Side-chain replacements in a nanobody designed against 5-carboxymethyl-2-hydroxymuconate isomerase

Target, 5-carboxymethyl-2-hydroxymuconate isomerase from Roseobacteraceae: MPHVVIEYAEAHLGEPAITALMQAAYEVCATSGVMQPEDVKVRAIPLRHLLLQGGAESFVHITLSLLAGRTPEQKEGHAIALRTRLTADFPDIDALSIDIRDMDPAAYKNAFGSGERGDRVLV

Starting nanobody, numbered sequentially along the chain: QVQLQESGGGLVQAGGSLRLSCAASGNPISTSFNGWYRQAPGKEREFVAAIFASGGTYYADSVKGRFTISRDNAKNTVYLQMNSLKPEDTAVYYCASKFDRYWGQGTQVTVSS

Backbone model:
């Protein structure tokens, strides 16, 4: 159910940086204890047009959407964990931000193809 | 303010080895994404290898297992060890730092058959 969406400056972060960034974000999510590793979905959206201040060029914004039910402290702790890992791996990203959002269980539904997750039920 | 200087290119026979160096000044390489790129005549510049501030590495599929990126933080220098060279590795090799913000002038690598 967790969706990790990474918006990034296409002109300034190339394929190697975004590939490593996606993997790092996945690893933080997968080891968090607040979501199942097999449910984490990571994707990156290249941004061709940005207006940033102060000469900033490299930009990364991460939105993690997950089903409601975590406390504010759990969400803050996870946002800090992502920030900590990414600033250690990529201290030269000019603008990095992370936001965690709740999804309403009544409004979010998914389905899996046969055999992808074995014994899955629809949620 | 950041300056990058490549060295170590030259002519080598197929199957041979070369080590490229990228000496940096004006910024510690230990806090930057550093990469090697190459451009063959008439082709677009392509990614070869990167070393992240964390020390993690990443390689283009075409060079995996043959090339190794490394660094010496005390010398502020990034290296590219190129083994099992092929004629298709012939290109001008460039180093870059802080993603694509700073570039060296390039060093020619020519692999003869």
């Amino acid at each position: 159910m967790p969706h990790v969406v990474i918006e990034y400056a296409e002109a300034h972060l190339g394929e190697p940086a975004i590939t490593a960034l996606m993997q790092a974000a996945y690893e933080v999510c997968a080891t968090s204890g607040v979501m199942q590793p097999e449910d984490v979905k990571v994707r990156a959206i290249p941004l061709r047009h940005l207006l940033l201040q102060g000469g900033a060029e490299s930009f990364v914004h991460i939105t993690l959407s997950l089903l409601a039910g975590r406390t504010p402290e759990q969400k803050e702790g996870h946002a800090i964990a992502l920030r900590t890992r990414l600033t250690a791996d990529f201290p030269d990203i000019d603008a990095l931000s992370i936001d965690i959002r709740d999804m309403d269980p009544a409004a979010y539904k998914n389905a899996f193809g046969s055999g992808e997750r074995g014994d899955r039920v629809l949620v | 303010q950041v300056q990058l200087q490549e060295s170590g290119g030259g002519l080598v026979q197929a199957g041979g080895s070369l080590r490229l160096s990228c000496a940096a000044s004006g910024n510690p390489i230990s806090t930057s994404f550093n990469g090697w790129y190459r451009q063959a005549p008439g082709k677009e510049r392509e990614f070869v290898a990167a070393i992240f501030a964390s020390g993690g590495t990443y390689y283009a599929d075409s060079v995996k297992g043959r090339f190794t990126i490394s660094r010496d933080n005390a010398k502020n220098t990034v290296y590219l060890q190129m083994n099992s060279l092929k004629p298709e590795d012939t290109a001008v090799y460039y180093c870059a730092s802080k993603f694509d913000r700073y570039w060296g002038q390039g060093t020619q690598v020519t692999v003869s058959s």

All structures and binding outcomes here are predictions from modelling of the interface, not measurements.

Variant 1. The starting nanobody is the current lead. Phe99Leu replaces a CDR3 ring that packs against target Leu13, Ala17, Ser58, Phe90, Asp92 and Ile93. Computed binding drops sharply, and Phe99 stays. The variant has no reliable placement on the target. Leucine is also hydrophobic, but probably lacks the breadth to span this largely nonpolar pocket.

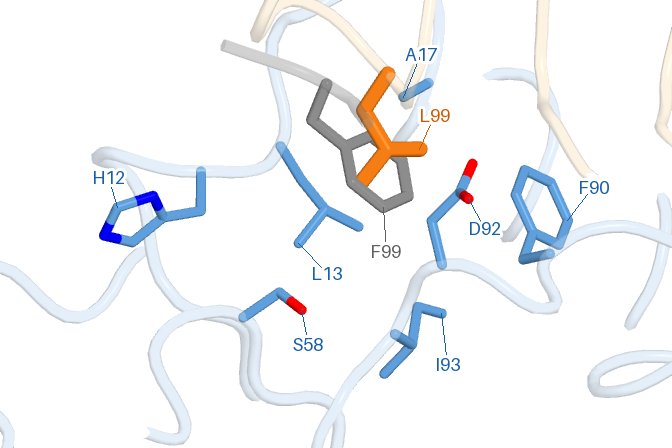
Phe99Leu near target Leu13, Ala17, Phe90 and Ile93, with the old side chain gray, the new one orange and target residues blue. In every panel, a dashed line is a polar contact in that particular model; the text follows the consensus of the predictions, so the two can differ.

Variant 2. Tyr58Asn alters a CDR2 residue that rests on Pro16 and Thr19 in a target helix. The modelled interaction gets much weaker, so the lead is unchanged. No dependable complex emerges, perhaps because a short, polar amide covers this helical surface poorly.

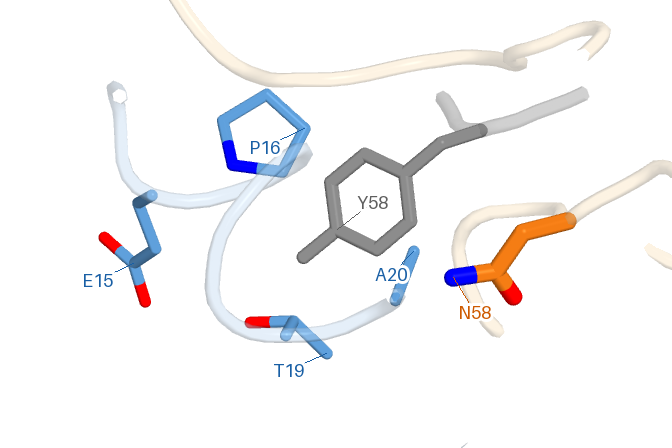
Tyr58Asn beside target Pro16, Thr19 and Ala20.

Variant 3. Phe99Arg puts a long, charged side chain in place of the ring lying between target Leu13, Ala17, Phe90 and Ile93. Computed binding goes down, and the replacement is dropped. The position of the nanobody is uncertain. Although target Asp92 is nearby, a charge is likely costly among so many nonpolar neighbours.

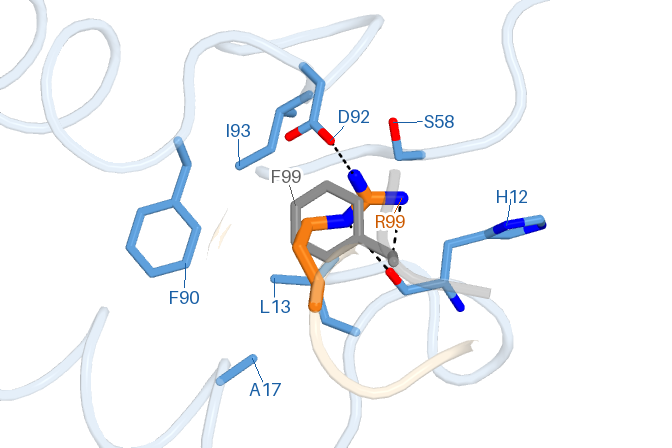
Phe99Arg among target Leu13, Phe90, Asp92 and Ile93.

Variant 4. Ser32Ile and Phe33Met change CDR1 together. Ser32 only grazes target Asp92, while Phe33 packs against target Pro16 and Ala17 and hydrogen-bonds to Asp92 through its backbone. The modelled interaction weakens greatly, and neither is kept. Without a trustworthy structure, the loss cannot be assigned to either replacement.

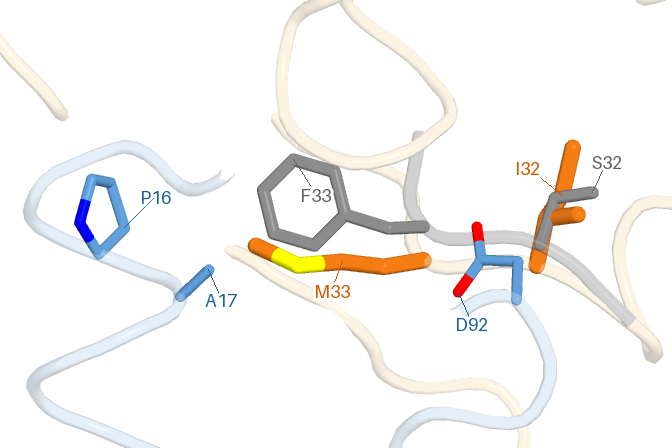
Ser32Ile and Phe33Met near target Pro16, Ala17 and Asp92.

Variant 5. Phe33Gly and Tyr58Thr remove two rings that both touch target Pro16, the first also reaching Ala17 and the second Thr19. A steep fall in computed binding rules out the pair. The model finds no settled arrangement, plausibly because two much smaller residues leave the helix uncovered.

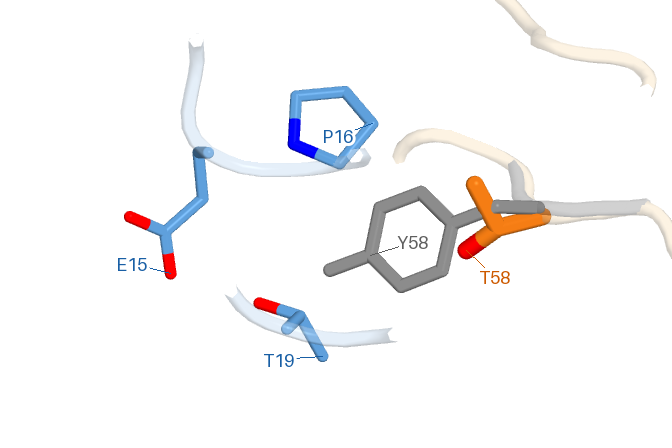
Tyr58Thr, laid onto the earlier design's pose, beside target Pro16 and Thr19.

Variant 6. Phe99His tries a different aromatic ring against target Leu13, Ala17, Phe90 and Ile93. The modelled interaction is far weaker, and the lead keeps Phe99. No credible binding geometry appears. Aromaticity alone seems insufficient, since histidine's ring is smaller and more polar.

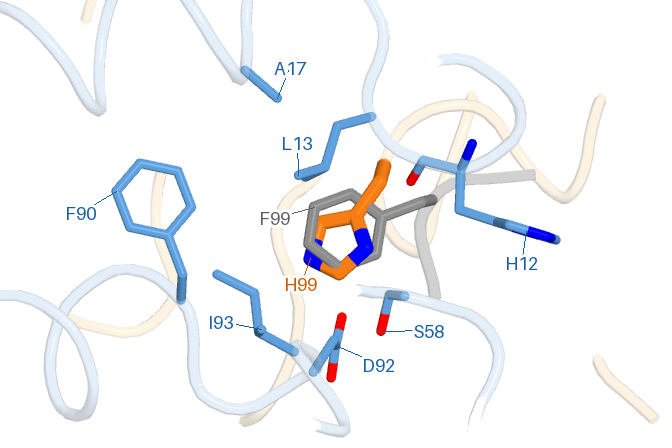
Phe99His among target Leu13, Ala17, Phe90 and Ile93.

Variant 7. Phe33Tyr adds a hydroxyl to the ring on target Pro16 and Ala17, and Phe99Leu replaces the ring in the pocket around target Leu13. Computed binding goes down heavily, and the variant is discarded. Its placement is unresolved. Leu99 alone causes a large predicted loss, so this says little about Tyr33.

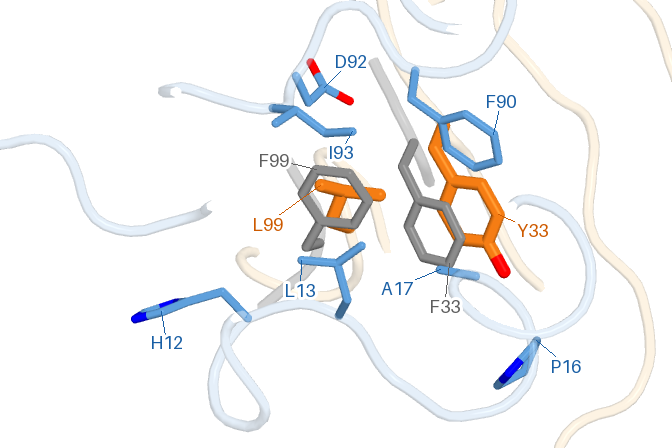
Phe33Tyr and Phe99Leu near target Leu13, Pro16, Ala17 and Asp92.

Variant 8. Ser32Asn changes a residue at the edge of target Asp92, while Phe99Thr shortens the side chain packed against target Leu13 and Ile93. The result is a much weaker modelled interaction, and both are dropped. No reliable complex forms in the model. An underfilled pocket is the likely cause, though Asn32 may contribute.

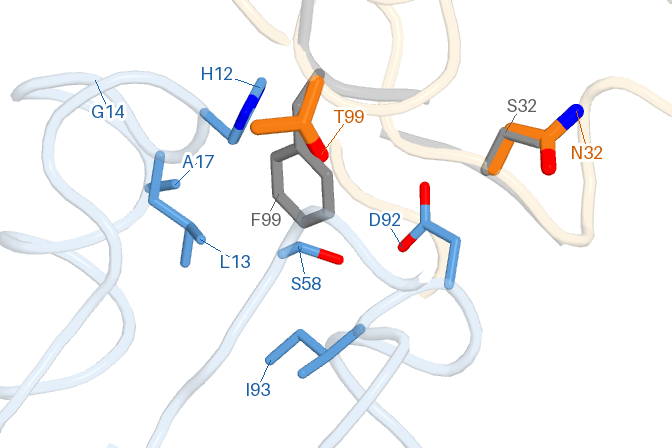
Ser32Asn and Phe99Thr, laid onto the earlier design's pose, near target Leu13, Asp92 and Ile93.

Variant 9. Ala53Tyr enlarges a CDR2 residue whose methyl side chain sits by Pro91 in a target loop. Computed binding falls a long way, and Ala53 stays. The variant cannot be placed with confidence, which suggests that there is little room here for a large ring.

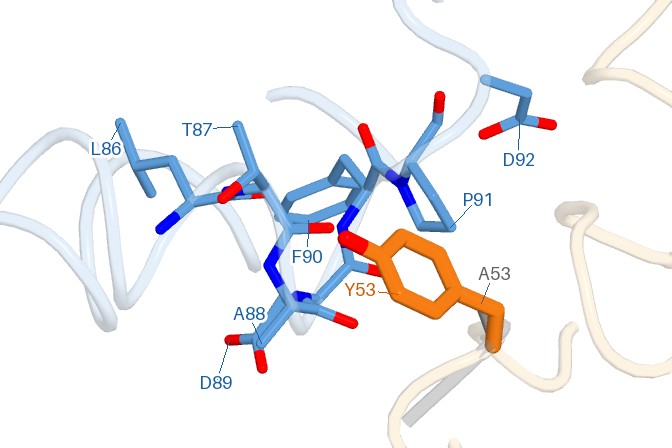
Ala53Tyr beside target Asp89, Phe90, Pro91 and Asp92.

Variant 10. Phe99Leu, at the pocket around target Leu13, is paired with Asp100Arg. This second CDR3 residue packs against target His12 and hydrogen-bonds to it. The modelled interaction gets weaker, and the starting design remains the current lead. The decline is milder than with Leu99 alone, so Arg100 may partly compensate, but no dependable structure shows how.

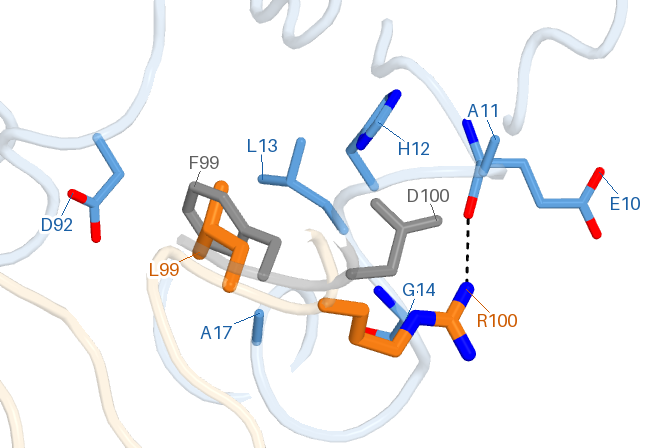
Phe99Leu and Asp100Arg near target His12, Leu13 and Asp92.

Variant 11. Phe33Tyr and Tyr58Glu alter the rings touching target Pro16 and Ala17, and Pro16 and Thr19, respectively. Computed binding is much lower, and the pair is set aside. The binding geometry is undefined. A carboxylate probably suits this helical surface poorly, although its effect is not isolated.

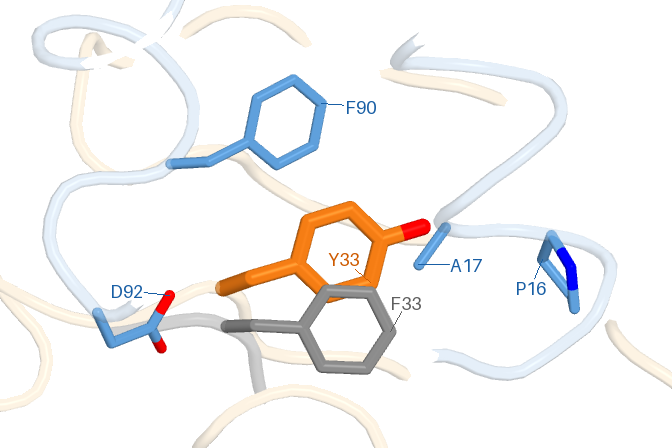
Phe33Tyr near target Pro16, Ala17, Phe90 and Asp92.

Variant 12. Phe33Trp enlarges the ring on target Pro16 and Ala17, and Ala50Tyr enlarges a CDR2 residue that only brushes Pro16. The modelled interaction weakens sharply, leaving the lead as it is. No convincing complex results. Two bulkier residues may crowd the same stretch of helix.

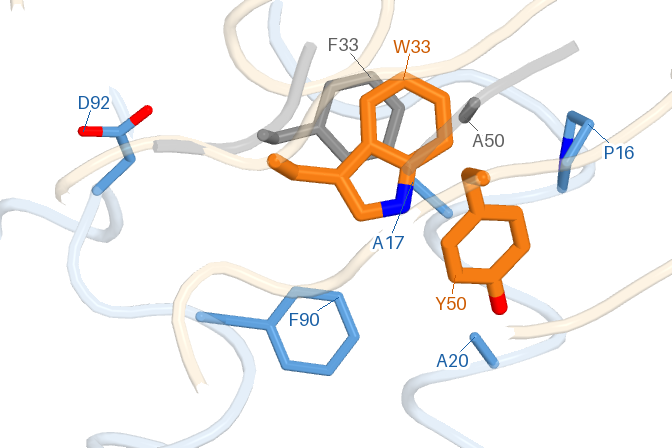
Phe33Trp and Ala50Tyr near target Pro16, Ala17 and Ala20.

Variant 13. Asp100Arg replaces the residue hydrogen-bonded to target His12, and Arg101Lys replaces its CDR3 neighbour, which forms a salt bridge with target Glu57. Computed binding goes up, and this variant becomes the current lead. Arg100 makes a backbone-to-backbone hydrogen bond with His12, while Lys101 keeps the salt bridge and also packs against Glu57. Binder Phe33 reaches target Phe90, and binder Lys98 packs against target Asp92 and forms a salt bridge with Asp94. A more positive CDR3 may suit these acidic target loops, though neither replacement can take sole credit.

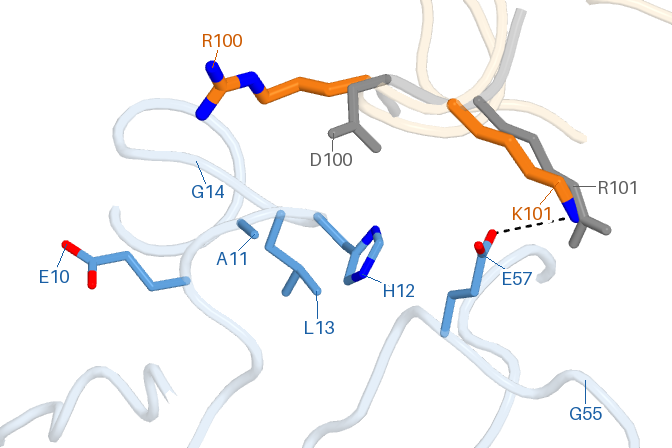
Asp100Arg and Arg101Lys near target His12, Leu13 and Glu57.

Variant 14. Phe99Tyr adds a hydroxyl to the ring that touches target Leu13, Ala17, Ser58, Phe90, Asp92 and Ile93. The modelled interaction gets stronger, and Tyr99 joins the lead. It loses Ser58 and Phe90 but keeps the remaining packing and hydrogen-bonds to Asp92. Binder Phe52 gains contact with target Pro16 and Ala17, while binder Phe33 leaves Ala17 and Phe90, and binder Ser54 leaves target Asp89. Tyrosine probably helps by adding a polar anchor while still filling the pocket.

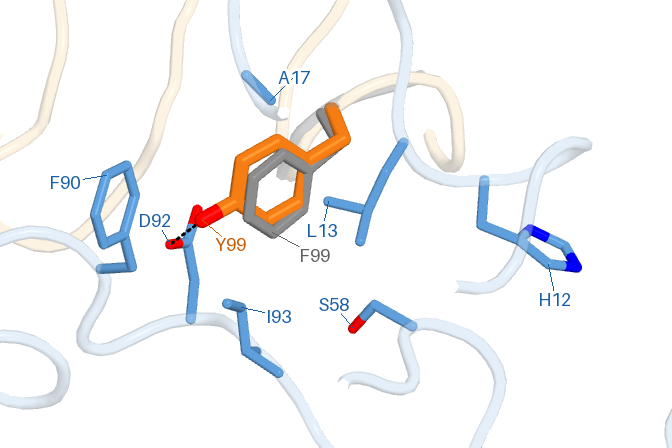
Phe99Tyr among target Leu13, Ala17, Asp92 and Ile93.

Variant 15. Tyr58Arg replaces the ring on target Pro16 and Thr19, and Tyr99Leu replaces the pocket ring bonded to target Asp92. Computed binding goes down, so both tyrosines stay. Arg58 touches only Pro16, and Leu99 touches only target Leu13 and Asp92, without the hydrogen bond. Binder Lys98 also loses its salt bridge to target Asp94. A new hydrogen bond from binder Ser32 to Asp92 and some added packing on the helix apparently fail to compensate.

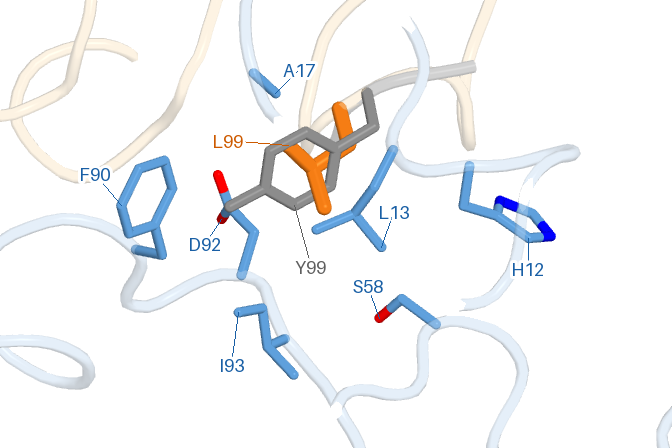
Tyr99Leu among target Leu13, Ala17, Asp92 and Ile93.

Variant 16. Phe33Tyr changes a residue that now packs against target Pro16 and bonds to Asp92 through its backbone. Tyr58Met replaces the ring on target Pro16 and Thr19. Together they strengthen the modelled interaction, and both are carried forward. Tyr33 keeps the backbone bond but leaves Pro16, while Met58 holds Pro16 and Thr19 and extends to target Ala20. Binder Ser54 regains target Asp89, and binder Lys101 loses its packing on target Glu57. Flexible, nonpolar methionine may follow the helix well, but the two effects are not separated.

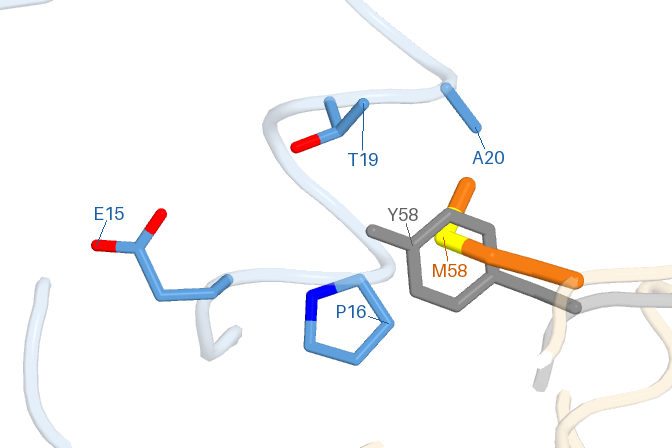
Tyr58Met beside target Pro16, Thr19 and Ala20.

Variant 17. Gly56Leu adds a side chain at a CDR2 position with no steady target contact. Computed binding rises, making this the current lead. Leu56 only skims target Ala20, and binder Met58 loses its contact with that residue. These contacts do not explain the gain.

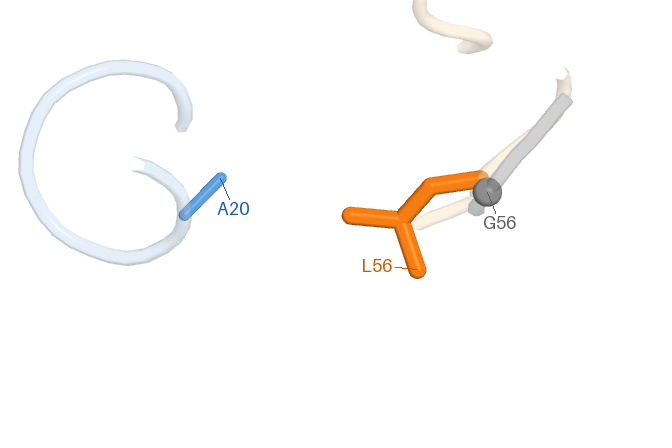
Gly56Leu beside target Ala20.

Variant 18. Ser32Lys and Leu56Phe change residues that lightly touch target Asp92 and Ala20, respectively. The modelled interaction gets weaker, and neither is adopted. Lys32 packs against Asp92 without a salt bridge, and Phe56 still only skims Ala20. Binder Met58, Tyr99 and Arg100 gain packing, but binder Ser54 leaves target Asp89 and Arg100 loses its backbone bond to target His12. Those losses may outweigh the gains.

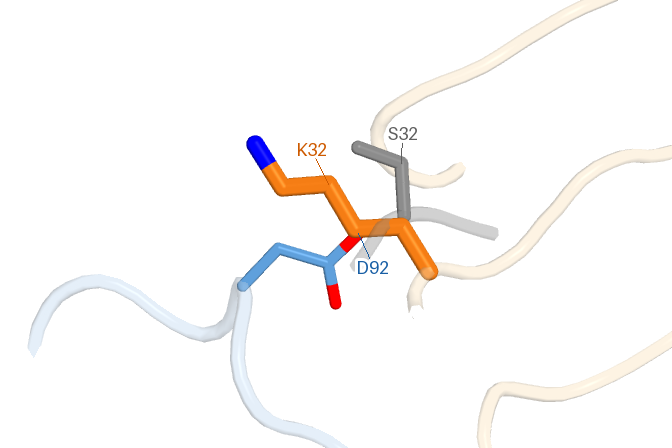
Ser32Lys beside target Asp92.

Variant 19. Tyr99Leu alone replaces the ring that packs against target Leu13, Ala17, Asp92 and Ile93 and hydrogen-bonds to Asp92. Computed binding drops steeply, and Tyr99 is retained. Leu99 reaches only Leu13 and Asp92 and makes no hydrogen bond. Binder Lys98 switches its salt bridge from target Asp94 to Asp92, while binder Phe52 and Ser54 lose target Pro16 and Asp89, respectively. An underfilled pocket appears to unsettle the wider interface.

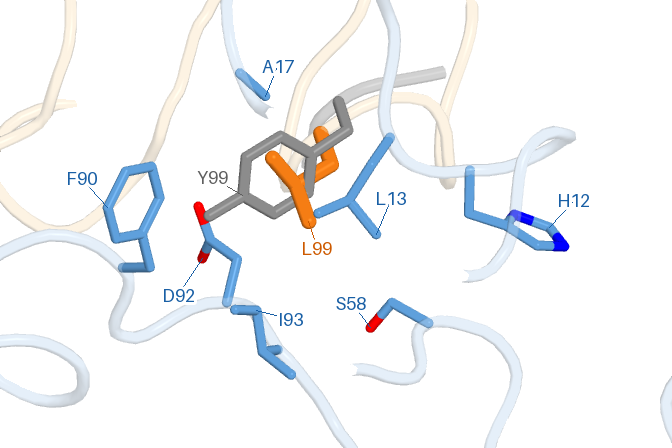
Tyr99Leu near target Leu13, Ala17, Asp92 and Ile93.

The best design overall is variant 17, which carries Phe33Tyr, Gly56Leu, Tyr58Met, Phe99Tyr, Asp100Arg and Arg101Lys. Its modelled interaction is far stronger than that of the starting nanobody, and its interface is predicted with confidence.

Final sequence: QVQLQESGGGLVQAGGSLRLSCAASGNPISTSYNGWYRQAPGKEREFVAAIFASGLTMYADSVKGRFTISRDNAKNTVYLQMNSLKPEDTAVYYCASKYRKYWGQGTQVTVSS

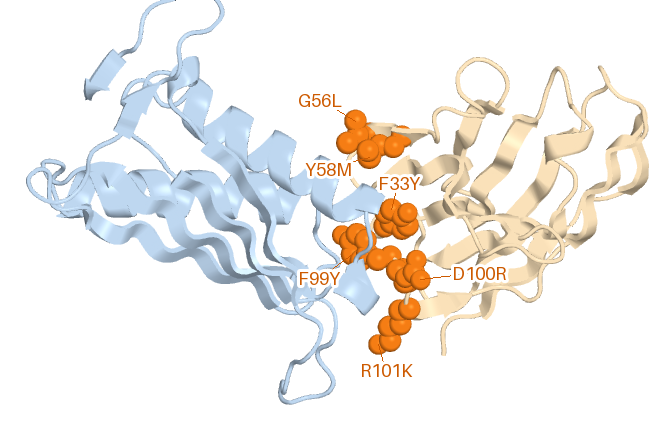
The whole final complex, with the target pale blue, the binder pale orange and side chains that differ from the start as orange spheres.

Against this target, the predictions most clearly favor a six-membered aromatic ring at binder position 99, between target Leu13, Ala17 and Ile93. Tyrosine does best, probably because it also bonds to target Asp92. Around it they favor a basic CDR3, with Lys98 paired to target Asp94, Lys101 paired to target Glu57, and the backbone of Arg100 bonded to target His12.

Along the target helix from Pro16 to Ala20, the modelled interface relies on nonpolar cover from binder Phe47, Phe52 and Met58, and leucine is preferred to glycine at position 56. At target Asp89 to Asp92, it keeps small binder residues, Ala53 and Ser54, and a backbone hydrogen bond from Tyr33.

The predictions disfavor leucine, histidine or arginine at binder position 99, a short polar residue such as asparagine at 58, and a bulky ring at 53. Other replacements at 32, 33 and 50 appear only in combinations, so the case against each of them is less certain.